Scientist: This site on a DUF448 domain-containing protein from Actinomycetota mixes exposed leucines and alanines with acidic and basic side chains, largely on helices. How can an antibody Fv cover the nonpolar surface while giving the neighbouring charges partners?

The target sequence is: MAALVIRTCIGCRKRACAAQLVRVATVTRGGAMFAVPDVARRLPGRGAWLHSDLSCLALAERRRVFGRALGCIGPIDIGPIQEHYATQHVVTQHG

The starting Fv is: VH: EVQLLESGGGLVQPGGSLRLSCAASGFTFSNYSMNWVRQAPGKGLEWVSSIMASEDITYYADSVKGRFTISRDNSKNTLYLQMNSLRAEDTAVYYCAGGRGGIHMDVWGQGTTVTVSS VL: DIQMTQSPSSLSASVGDRVTITCRSSQRISKYLNWYQQKPGKAPKLLIFVASKLASGVPSRFRGSGSETDFTLTISGLQPEDSATYYCQQLGGDSWTFGGGTKVEIK

Folding the sequences together gives this model.
């Protein structure tokens, strides 16, 4: 097996293979800073990593860790990542 | 069809142990965060324990910490609850329930009854 | 654990009425709250998730709203089949506590 990149989930603080985590990155739109899911893993900058379970997003929000984890000064709108988790209905193909 | 089926309930003395099982079918079990929720006779719903799809991270209600252990076997599509040091107040119908991404409990079993009585 | 205070504990209303059920959490929980319906002898059924999103197959007369600490479930145009007990549930990062329930009866 090829070596996998290991990252720490900013919610539960457990280490996991990056392939099993959602990368969160920042984008600027109309002068406002947003935290977005980086599905293609191509957005520049310091990213943060979360398990796909809503519990990890909820823990990260409660602890207010997004600014520090993403290296942002000032307010950051996490709406896009919240919506990603709320509407994530990945149906795993099987059978 | 999507289905959860609990088993393992029964009558047990205080201080005793039981193991509940929940067999899943009709969905990708390994993608679901799974939960035990109980309901004492004539009472409301009480969350007992959860196990996340990611990394099998577990959480417990304060009322059961140290006595109950949640686990899962994805190869058998089965959720478990090991209940030790049972007390009369653990008497309830125990539901297994789950949902994708830990967002909700949209799949529920019909429950298995645990009675703790002398 | 986060405590959920649900009110009222019971209500009685007529077919066609608008009823409102509230939940308050002991801590800010963003919009991470679900609503469930339970009929006697049955397992609970998901109605609303993430405060306001309607679950599949749930009639549009059910509506959820609120954020942070104060949440409501509204049933507009109450129907006989809505006679049930309703529960809120917070989706905290490390706990999933239910409110005490609201029994809705049809007059």
């Amino acid at each position: 097996m090829a070596a996998l990149v290991i990252r720490t989930c900013i919610g539960c603080r457990k280490r996991a293979c990056a392939a099993q985590l959602v990368r969160v990155a920042t984008v600027t739109r109309g002068g406002a800073m947003f935290a977005v899911p980086d599905v293609a893993r191509r957005l520049p900058g310091r990213g943060a990593w979360l398990h796909s379970d809503l519990s990890c997003l909820a823990l990260a929000e409660r602890r207010r860790v997004f600014g520090r984890a993403l290296g942002c000064i000032g307010p950051i709108d996490i709406g896009p990542i919240q919506e990603h988790y709320a509407t994530q209905h990945v149906v795993t193909q099987h059978g | 069809e999507v289905q959860l089926l609990e088993s393992g309930g029964g009558l047990v003395q205080p201080g005793g142990s039981l193991r509940l099982s929940c067999a899943a079918s009709g969905f990708t079990f390994s993608n679901y965060s799974m939960n035990w929720v109980r309901q004492a006779p004539g009472k409301g719903l009480e969350w007992v324990s959860s196990i996340m799809a990611s990394e099998d991270i577990t959480y417990y209600a304060d009322s059961v910490k140290g006595r109950f252990t949640i686990s899962r076997d994805n190869s058998k599509n089965t959720l478990y609850l090991q209940m030790n040091s049972l007390r009369a107040e653990d008497t309830a119908v125990y539901y297994c329930a789950g949902g994708r991404g830990g967002i909700h409990m949209d799949v529920w079993g019909q429950g298995t009854t645990v009675t703790v009585s002398s | 654990d986060i405590q959920m205070t649900q009110s009222p504990s019971s209500l009685s209303a007529s077919v066609g009425d608008r009823v409102t059920i509230t939940c308050r959490s002991s801590q800010r929980i963003s919009k991470y709250l679900n609503w469930y319906q339970q009929k006697p002898g049955k397992a609970p059924k998901l109605l609303i998730f993430v405060a306001s999103k309607l679950a599949s197959g749930v009639p549009s007369r059910f509506r959820g709203s609120g954020s942070e600490t104060d949440f409501t479930l509204t049933i507009s145009g109450l129907q006989p089949e809505d006679s049930a007990t309703y529960y809120c549930q917070q989706l905290g990062g490390d706990s999933w506590t239910f409110g005490g329930g609201t029994k809705v009866e049809i007059k």

Colleague: In the starting model, VL Y32 and VH I103 cover target L54, and VL V50 meets target A86. Around them, VH S33 and S54 hydrogen-bond to target D53, while VL K53 and D94 form salt bridges with target E83 and R62. All structures here, and all verdicts on binding, are computed rather than measured. Numbering runs sequentially along each chain, without an antibody scheme, and I mark binder positions VH or VL.

Scientist: The first variant combines VH N31->F, where the asparagine has no stable contact, with VL S30->N, where the serine hydrogen-bonds to target E61 and Q82. What happens?

Colleague: It is a far poorer predicted binder, so the start remains the working design. The phenylalanine finds no steady partner, and VL N30 only grazes E61 and Q82. Losing the serine's hydrogen bonds is a plausible cause, though the two mutations aren't separated.

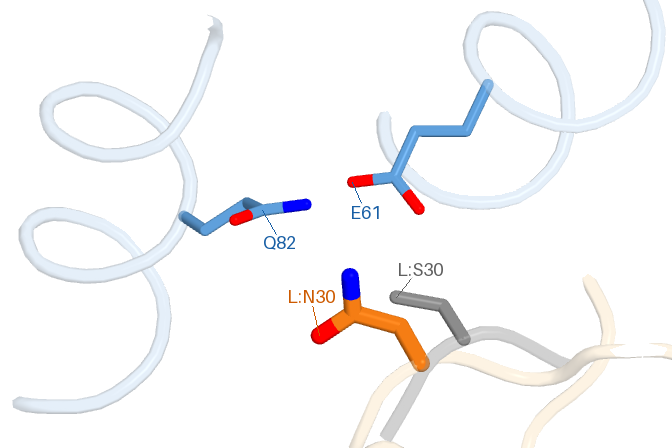
VL S30->N beside target E61 and Q82, with the old side chain gray, the new one orange and target residues blue. Only one of the repeated predictions is pictured each time, with dashes for its possible hydrogen bonds; a bond that most other predictions lack is treated as absent in the text.

Scientist: VL K53 pairs with target E83 and rests against A86. What does VL K53->R do?

Colleague: It gives a better predicted binder, which becomes the working design. Arginine keeps both interactions. Its broad guanidinium group may meet the carboxylate more comfortably, but the unchanged contacts don't explain the gain.

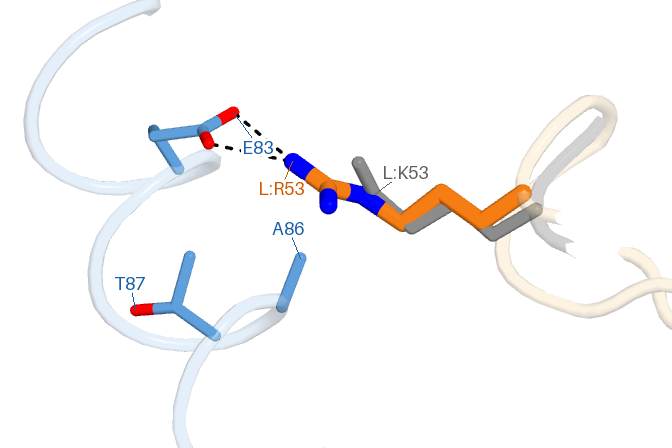
VL K53->R with target E83, A86 and T87.

Scientist: How about VL F49->W with VL G92->D? The framework phenylalanine touches target H89, and the glycine's backbone hydrogen-bonds to target R62.

Colleague: That pair makes a much poorer predicted binder. Tryptophan contacts target V91 in place of H89, while aspartate keeps the backbone bond and lies against R62 without forming a salt bridge. Either mutation could be responsible.

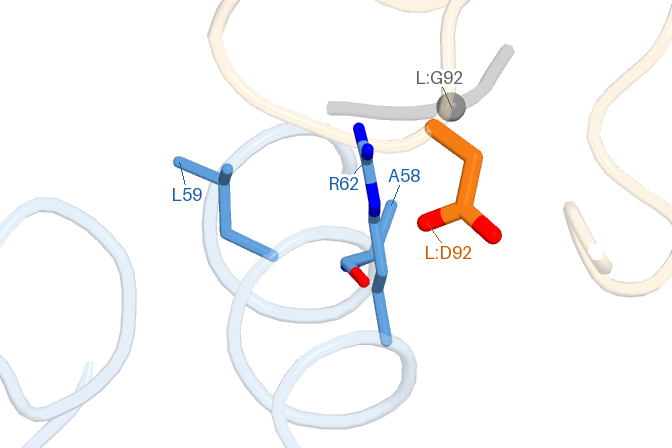
VL G92->D with target A58, L59 and R62.

Scientist: In CDR-L1, VL Y32 covers target L54, A58 and E61 and hydrogen-bonds to E61. What follows from VL Y32->T?

Colleague: A far poorer predicted binder, with no reliable placement on the target. Threonine has a hydroxyl too, but is probably too short to span the nonpolar patch and reach the glutamate.

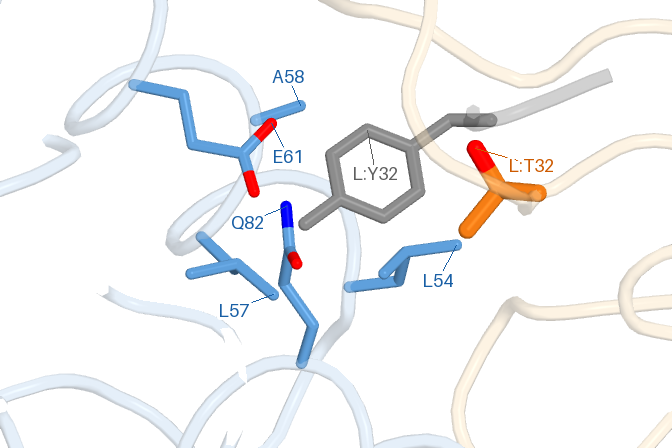
VL Y32->T with target L54, L57, A58, E61 and Q82.

Scientist: And VH I57->Y, in CDR-H2, where isoleucine sits against target C12 and K14?

Colleague: This variant is a much poorer predicted binder, and its docking is too uncertain to read contacts from. A long aromatic side chain may not fit where the branched aliphatic one does.

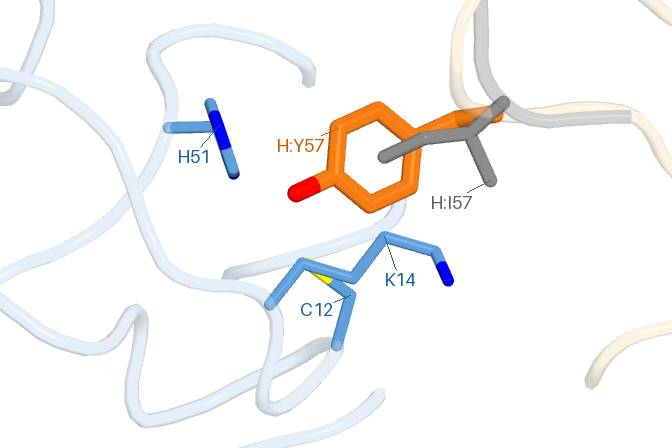
VH I57->Y laid onto the earlier design's pose, near target C12, K14 and H51.

Scientist: VH G101 in CDR-H3 shares a backbone hydrogen bond with target L54. What about VH G101->S?

Colleague: The result is a far poorer predicted binder. Serine keeps that bond and adds packing and a hydrogen bond with target H89, but VH S54 loses its hold on target H51 and D53. The local gain may come at the price of shifting CDR-H2.

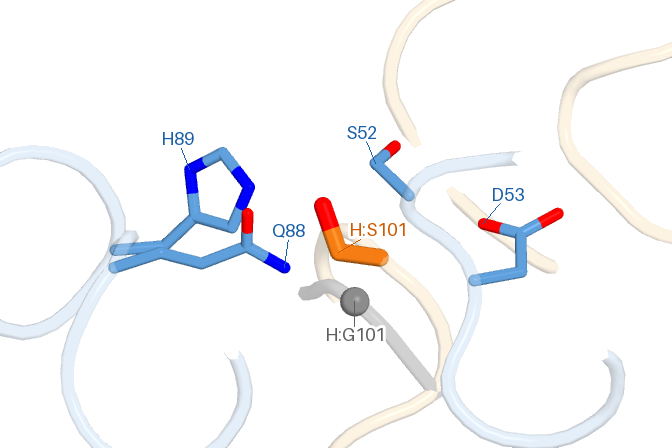
VH G101->S with target S52, D53, Q88 and H89.

Scientist: Suppose VL S30->R comes with VL K31->G. The serine bonds to target E61 and Q82, and the lysine just brushes Q82.

Colleague: Then the Fv is a much poorer predicted binder, without a trustworthy pose. Arginine near a glutamate looks attractive, but it might overshoot a site that serine fits, or glycine might loosen the loop.

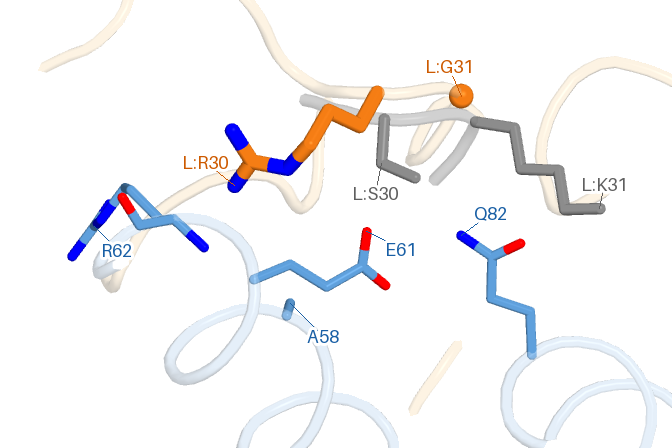
VL S30->R and VL K31->G laid onto the earlier design's pose, near target A58, E61, R62 and Q82.

Scientist: What if VH D106->Y, at a position with no lasting contact, accompanies VL Y32->T, which replaces the ring over target L54, A58 and E61?

Colleague: Against the working design, it is a far poorer predicted binder. Threonine retains only L54, and the new VH tyrosine skims the target's tail from T92 to G95. Such glancing contact apparently cannot make up for the VL ring.

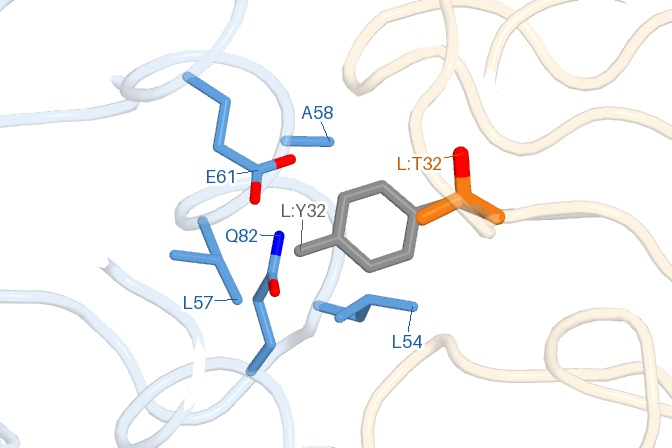
VL Y32->T among target L54, L57, A58, E61 and Q82.

Scientist: Take VL Y32->F at that same patch, together with VH A53->L, where alanine lightly touches target D53.

Colleague: Together they yield a much poorer predicted binder whose position is unresolved. Phenylalanine lacks the hydroxyl that bonds to target E61, and leucine might crowd D53. I can't tell which matters more.

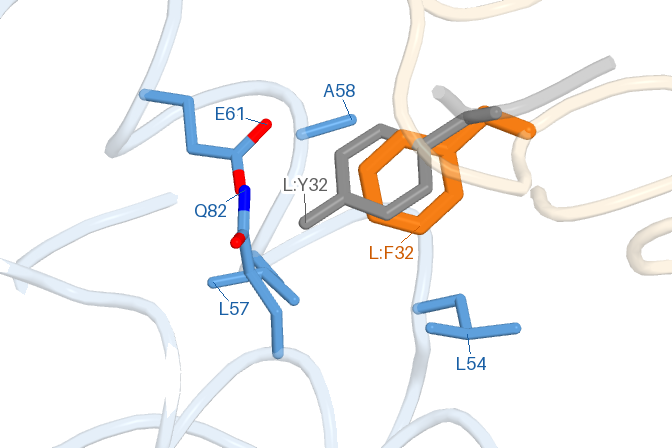
VL Y32->F with target L54, L57, A58, E61 and Q82.

Scientist: How does VL F49->T fare alone, replacing the ring next to target H89?

Colleague: It is a far poorer predicted binder. Threonine makes no stable contact, and although VL Q27 gains a hydrogen bond to target R62, VH S54 lets go of target H51 and D53. Changes in both chains suggest that this framework residue helps set how the Fv sits.

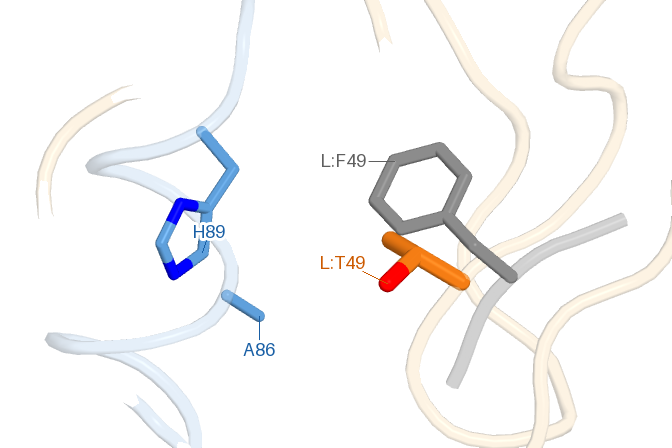
VL F49->T with target A86 and H89.

Scientist: Consider VH I57->V plus VL G93->W. The isoleucine meets target C12 and K14, and the CDR-L3 glycine grazes target S55, A58 and L59.

Colleague: A much poorer predicted binder results. Tryptophan lies against target A58, L59 and R62, and VL Q27 bonds to R62, but valine keeps only K14, and VH S54 loses target H51 and D53. Bulk under CDR-L3 may tilt the Fv, though the shorter valine could contribute.

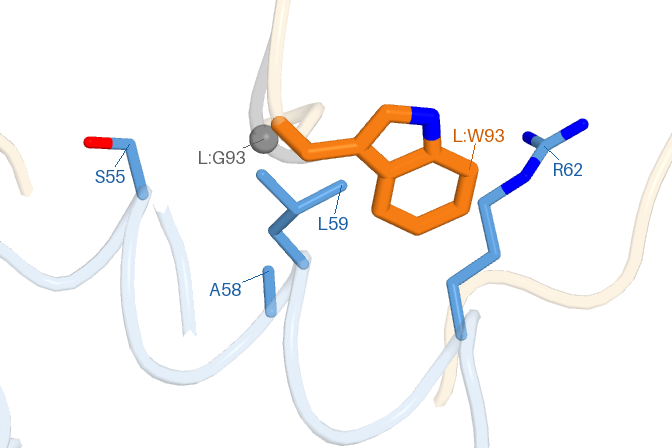
VL G93->W with target S55, A58, L59 and R62.

Scientist: And VL G93->L at that lightly touching glycine, with VH Y32->D, where the tyrosine has no steady target partner?

Colleague: That is also a far poorer predicted binder, with no dependable pose. Leucine may crowd the target helix, or losing the VH tyrosine may unsettle CDR-H1.

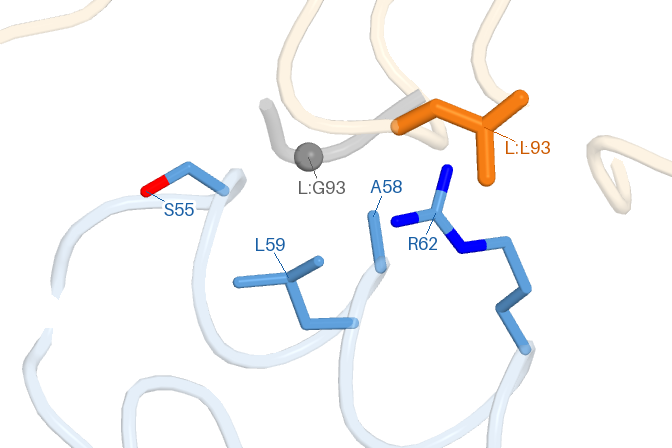
VL G93->L laid onto the earlier design's pose, near target S55, A58, L59 and R62.

Scientist: What about two alanines, VL S30->A and VL G93->A, at the serine bonded to target E61 and Q82 and the glycine beside target S55?

Colleague: Small as they are, they make a much poorer predicted binder that can't be placed with confidence. Alanine cannot supply the serine's side-chain hydrogen bonds, and even a methyl group might disturb the glycine's turn.

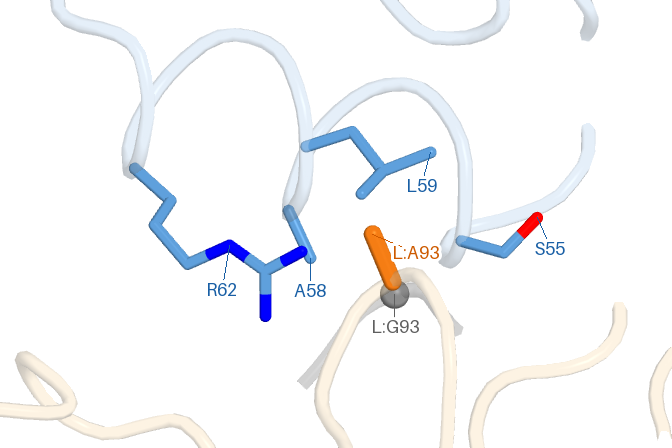
VL G93->A laid onto the earlier design's pose, near target S55, A58, L59 and R62.

Scientist: VH Y32 has no persistent contact with the target. What does VH Y32->L do by itself?

Colleague: It gives a poorer predicted binder, though the drop is milder than the others so far. Leucine has no stable contact either, and VL L91 gains one with target L54. Those contacts don't explain the loss; perhaps the tyrosine supports the neighbouring loops.

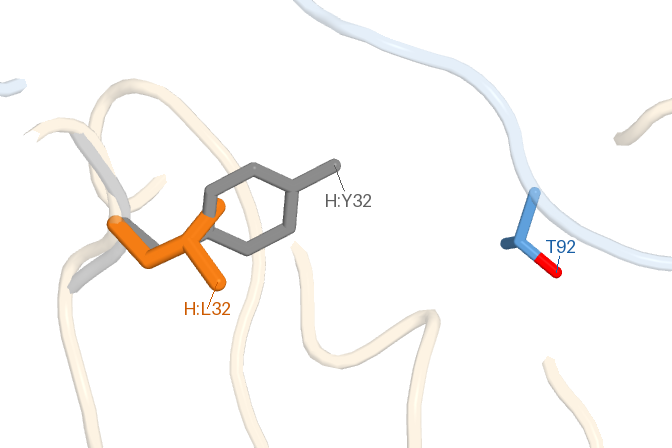
VH Y32->L with target T92.

Scientist: And VL G93->Y alone, where glycine skirts target S55, A58 and L59?

Colleague: This one is a far poorer predicted binder. Tyrosine contacts target L59 and R62, and VL Q27 bonds to R62. However, VL G92 loses its backbone bond to R62, and VL D94 loses both its salt bridge there and its contact with L59. The ring seems to displace its neighbours' interactions.

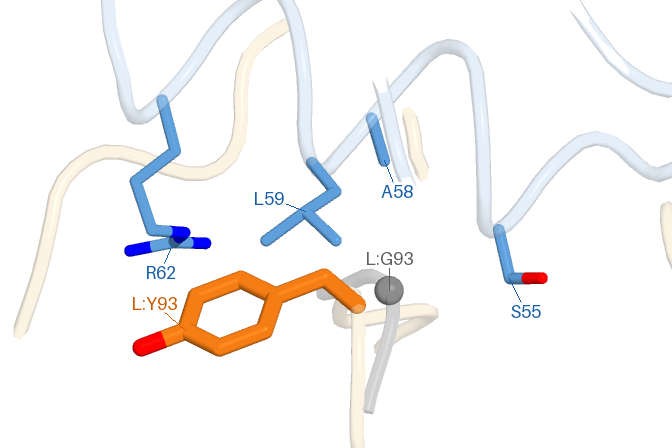
VL G93->Y with target S55, A58, L59 and R62.

Scientist: Now take VH I103->L with VL Y32->W. In the working design, the isoleucine touches target H89, while the tyrosine covers target L54, A58 and E61 and bonds to E61.

Colleague: The pair is a better predicted binder and is carried forward as the working design. Leucine touches target A86 as well as H89. Tryptophan spans target L54, L57, E61, Q82 and A86 and still hydrogen-bonds to E61. Meanwhile VL S30 loses its bond to E61, and VH S54 loses its contact with target H51 and its backbone bond to D53. The indole plausibly helps by bridging two helices while retaining a donor, but neither mutation can be credited alone.

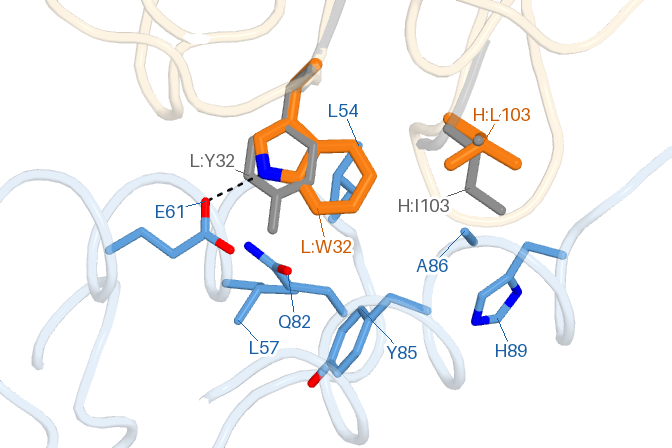
VL Y32->W and VH I103->L with target L54, L57, E61, Q82, Y85, A86 and H89.

Scientist: On that background, what does VH G101->H do at the glycine whose backbone bonds to target L54?

Colleague: It is a comparable predicted binder, so the working design keeps glycine. Histidine preserves the backbone bond, hydrogen-bonds to target S52 and touches Q88, while VL F49 gains contact with target H89. The extra contacts bring no clear benefit. Still, size alone seems unlikely to explain serine's earlier result, although the backgrounds differ.

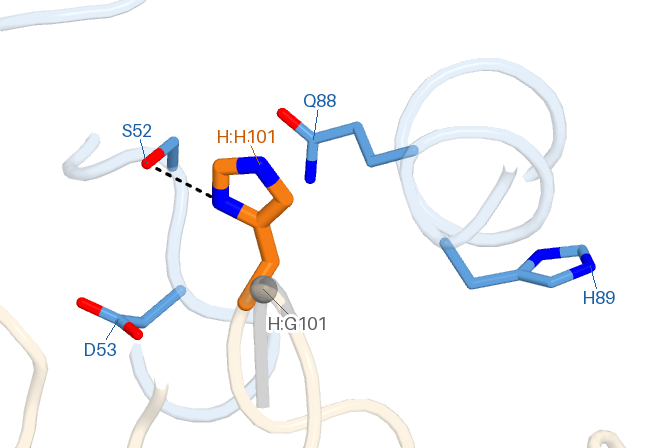
VH G101->H with target S52, D53, Q88 and H89.

Scientist: What about VL S56->D with VL G93->Q? The serine rests against target T92, and the glycine's backbone now bonds to target S55.

Colleague: They produce a much poorer predicted binder with no reliable pose. That fits the idea that side chains at VL 93 disturb CDR-L3, though the aspartate may carry its own cost.

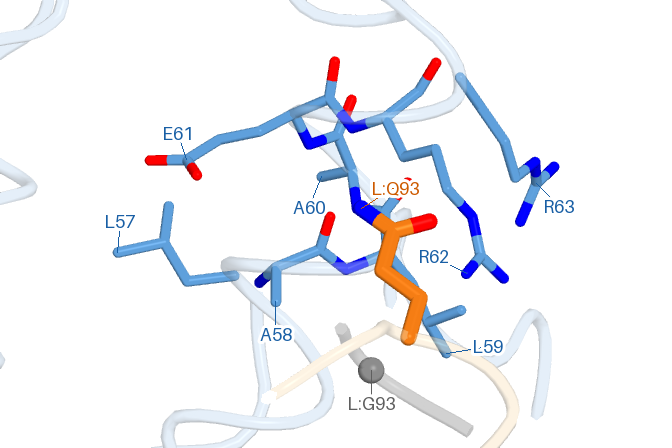
VL G93->Q laid onto the earlier design's pose, near target L57 through R63.

Scientist: Which design comes out best overall?

Colleague: The one carrying VL K53->R, VL Y32->W and VH I103->L. It is a far better predicted binder than the start, with a confidently modelled interface.

Its sequence is: VH: EVQLLESGGGLVQPGGSLRLSCAASGFTFSNYSMNWVRQAPGKGLEWVSSIMASEDITYYADSVKGRFTISRDNSKNTLYLQMNSLRAEDTAVYYCAGGRGGLHMDVWGQGTTVTVSS VL: DIQMTQSPSSLSASVGDRVTITCRSSQRISKWLNWYQQKPGKAPKLLIFVASRLASGVPSRFRGSGSETDFTLTISGLQPEDSATYYCQQLGGDSWTFGGGTKVEIK

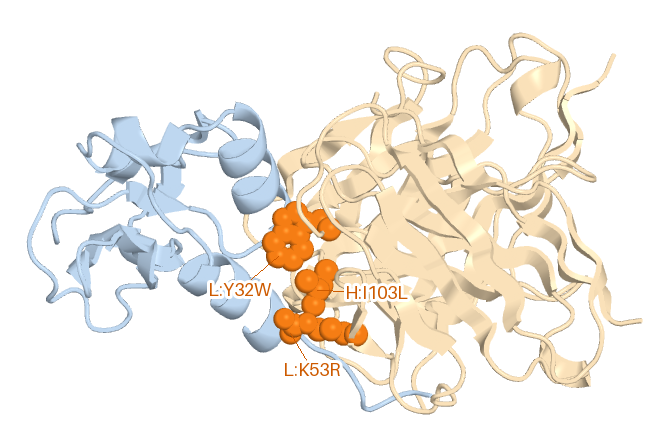
The whole final complex, with the target pale blue, the binder pale orange and side chains that differ from the start as orange spheres.

Scientist: So what does this target want from a binder?

Colleague: The predictions favor a large aromatic with a hydrogen-bond donor at VL 32, covering target L54 and L57 while bonding to E61. Beside it, they favor aliphatic side chains at VH 103 and VL 50 against target A86. Complementary charges flank that patch, with arginine at VL 53 for target E83 and aspartate at VL 94 for target R62. VH S33 and M52 attend to target D53, and the backbone of VH 101, as glycine or histidine, bonds to target L54. The cases for VL 50, VL 94, VH 33 and VH 52 rest on modelled contacts alone.

They also favor keeping phenylalanine at VL 49, isoleucine at VH 57, tyrosine at VH 32, glycine at VL 93 and serine at VL 30, although that serine only changes in paired mutations. They argue against threonine at VL 32 or VL 49, tyrosine at VH 57, serine at VH 101 and bulk at VL 93, where new contacts appear to come at the expense of existing ones.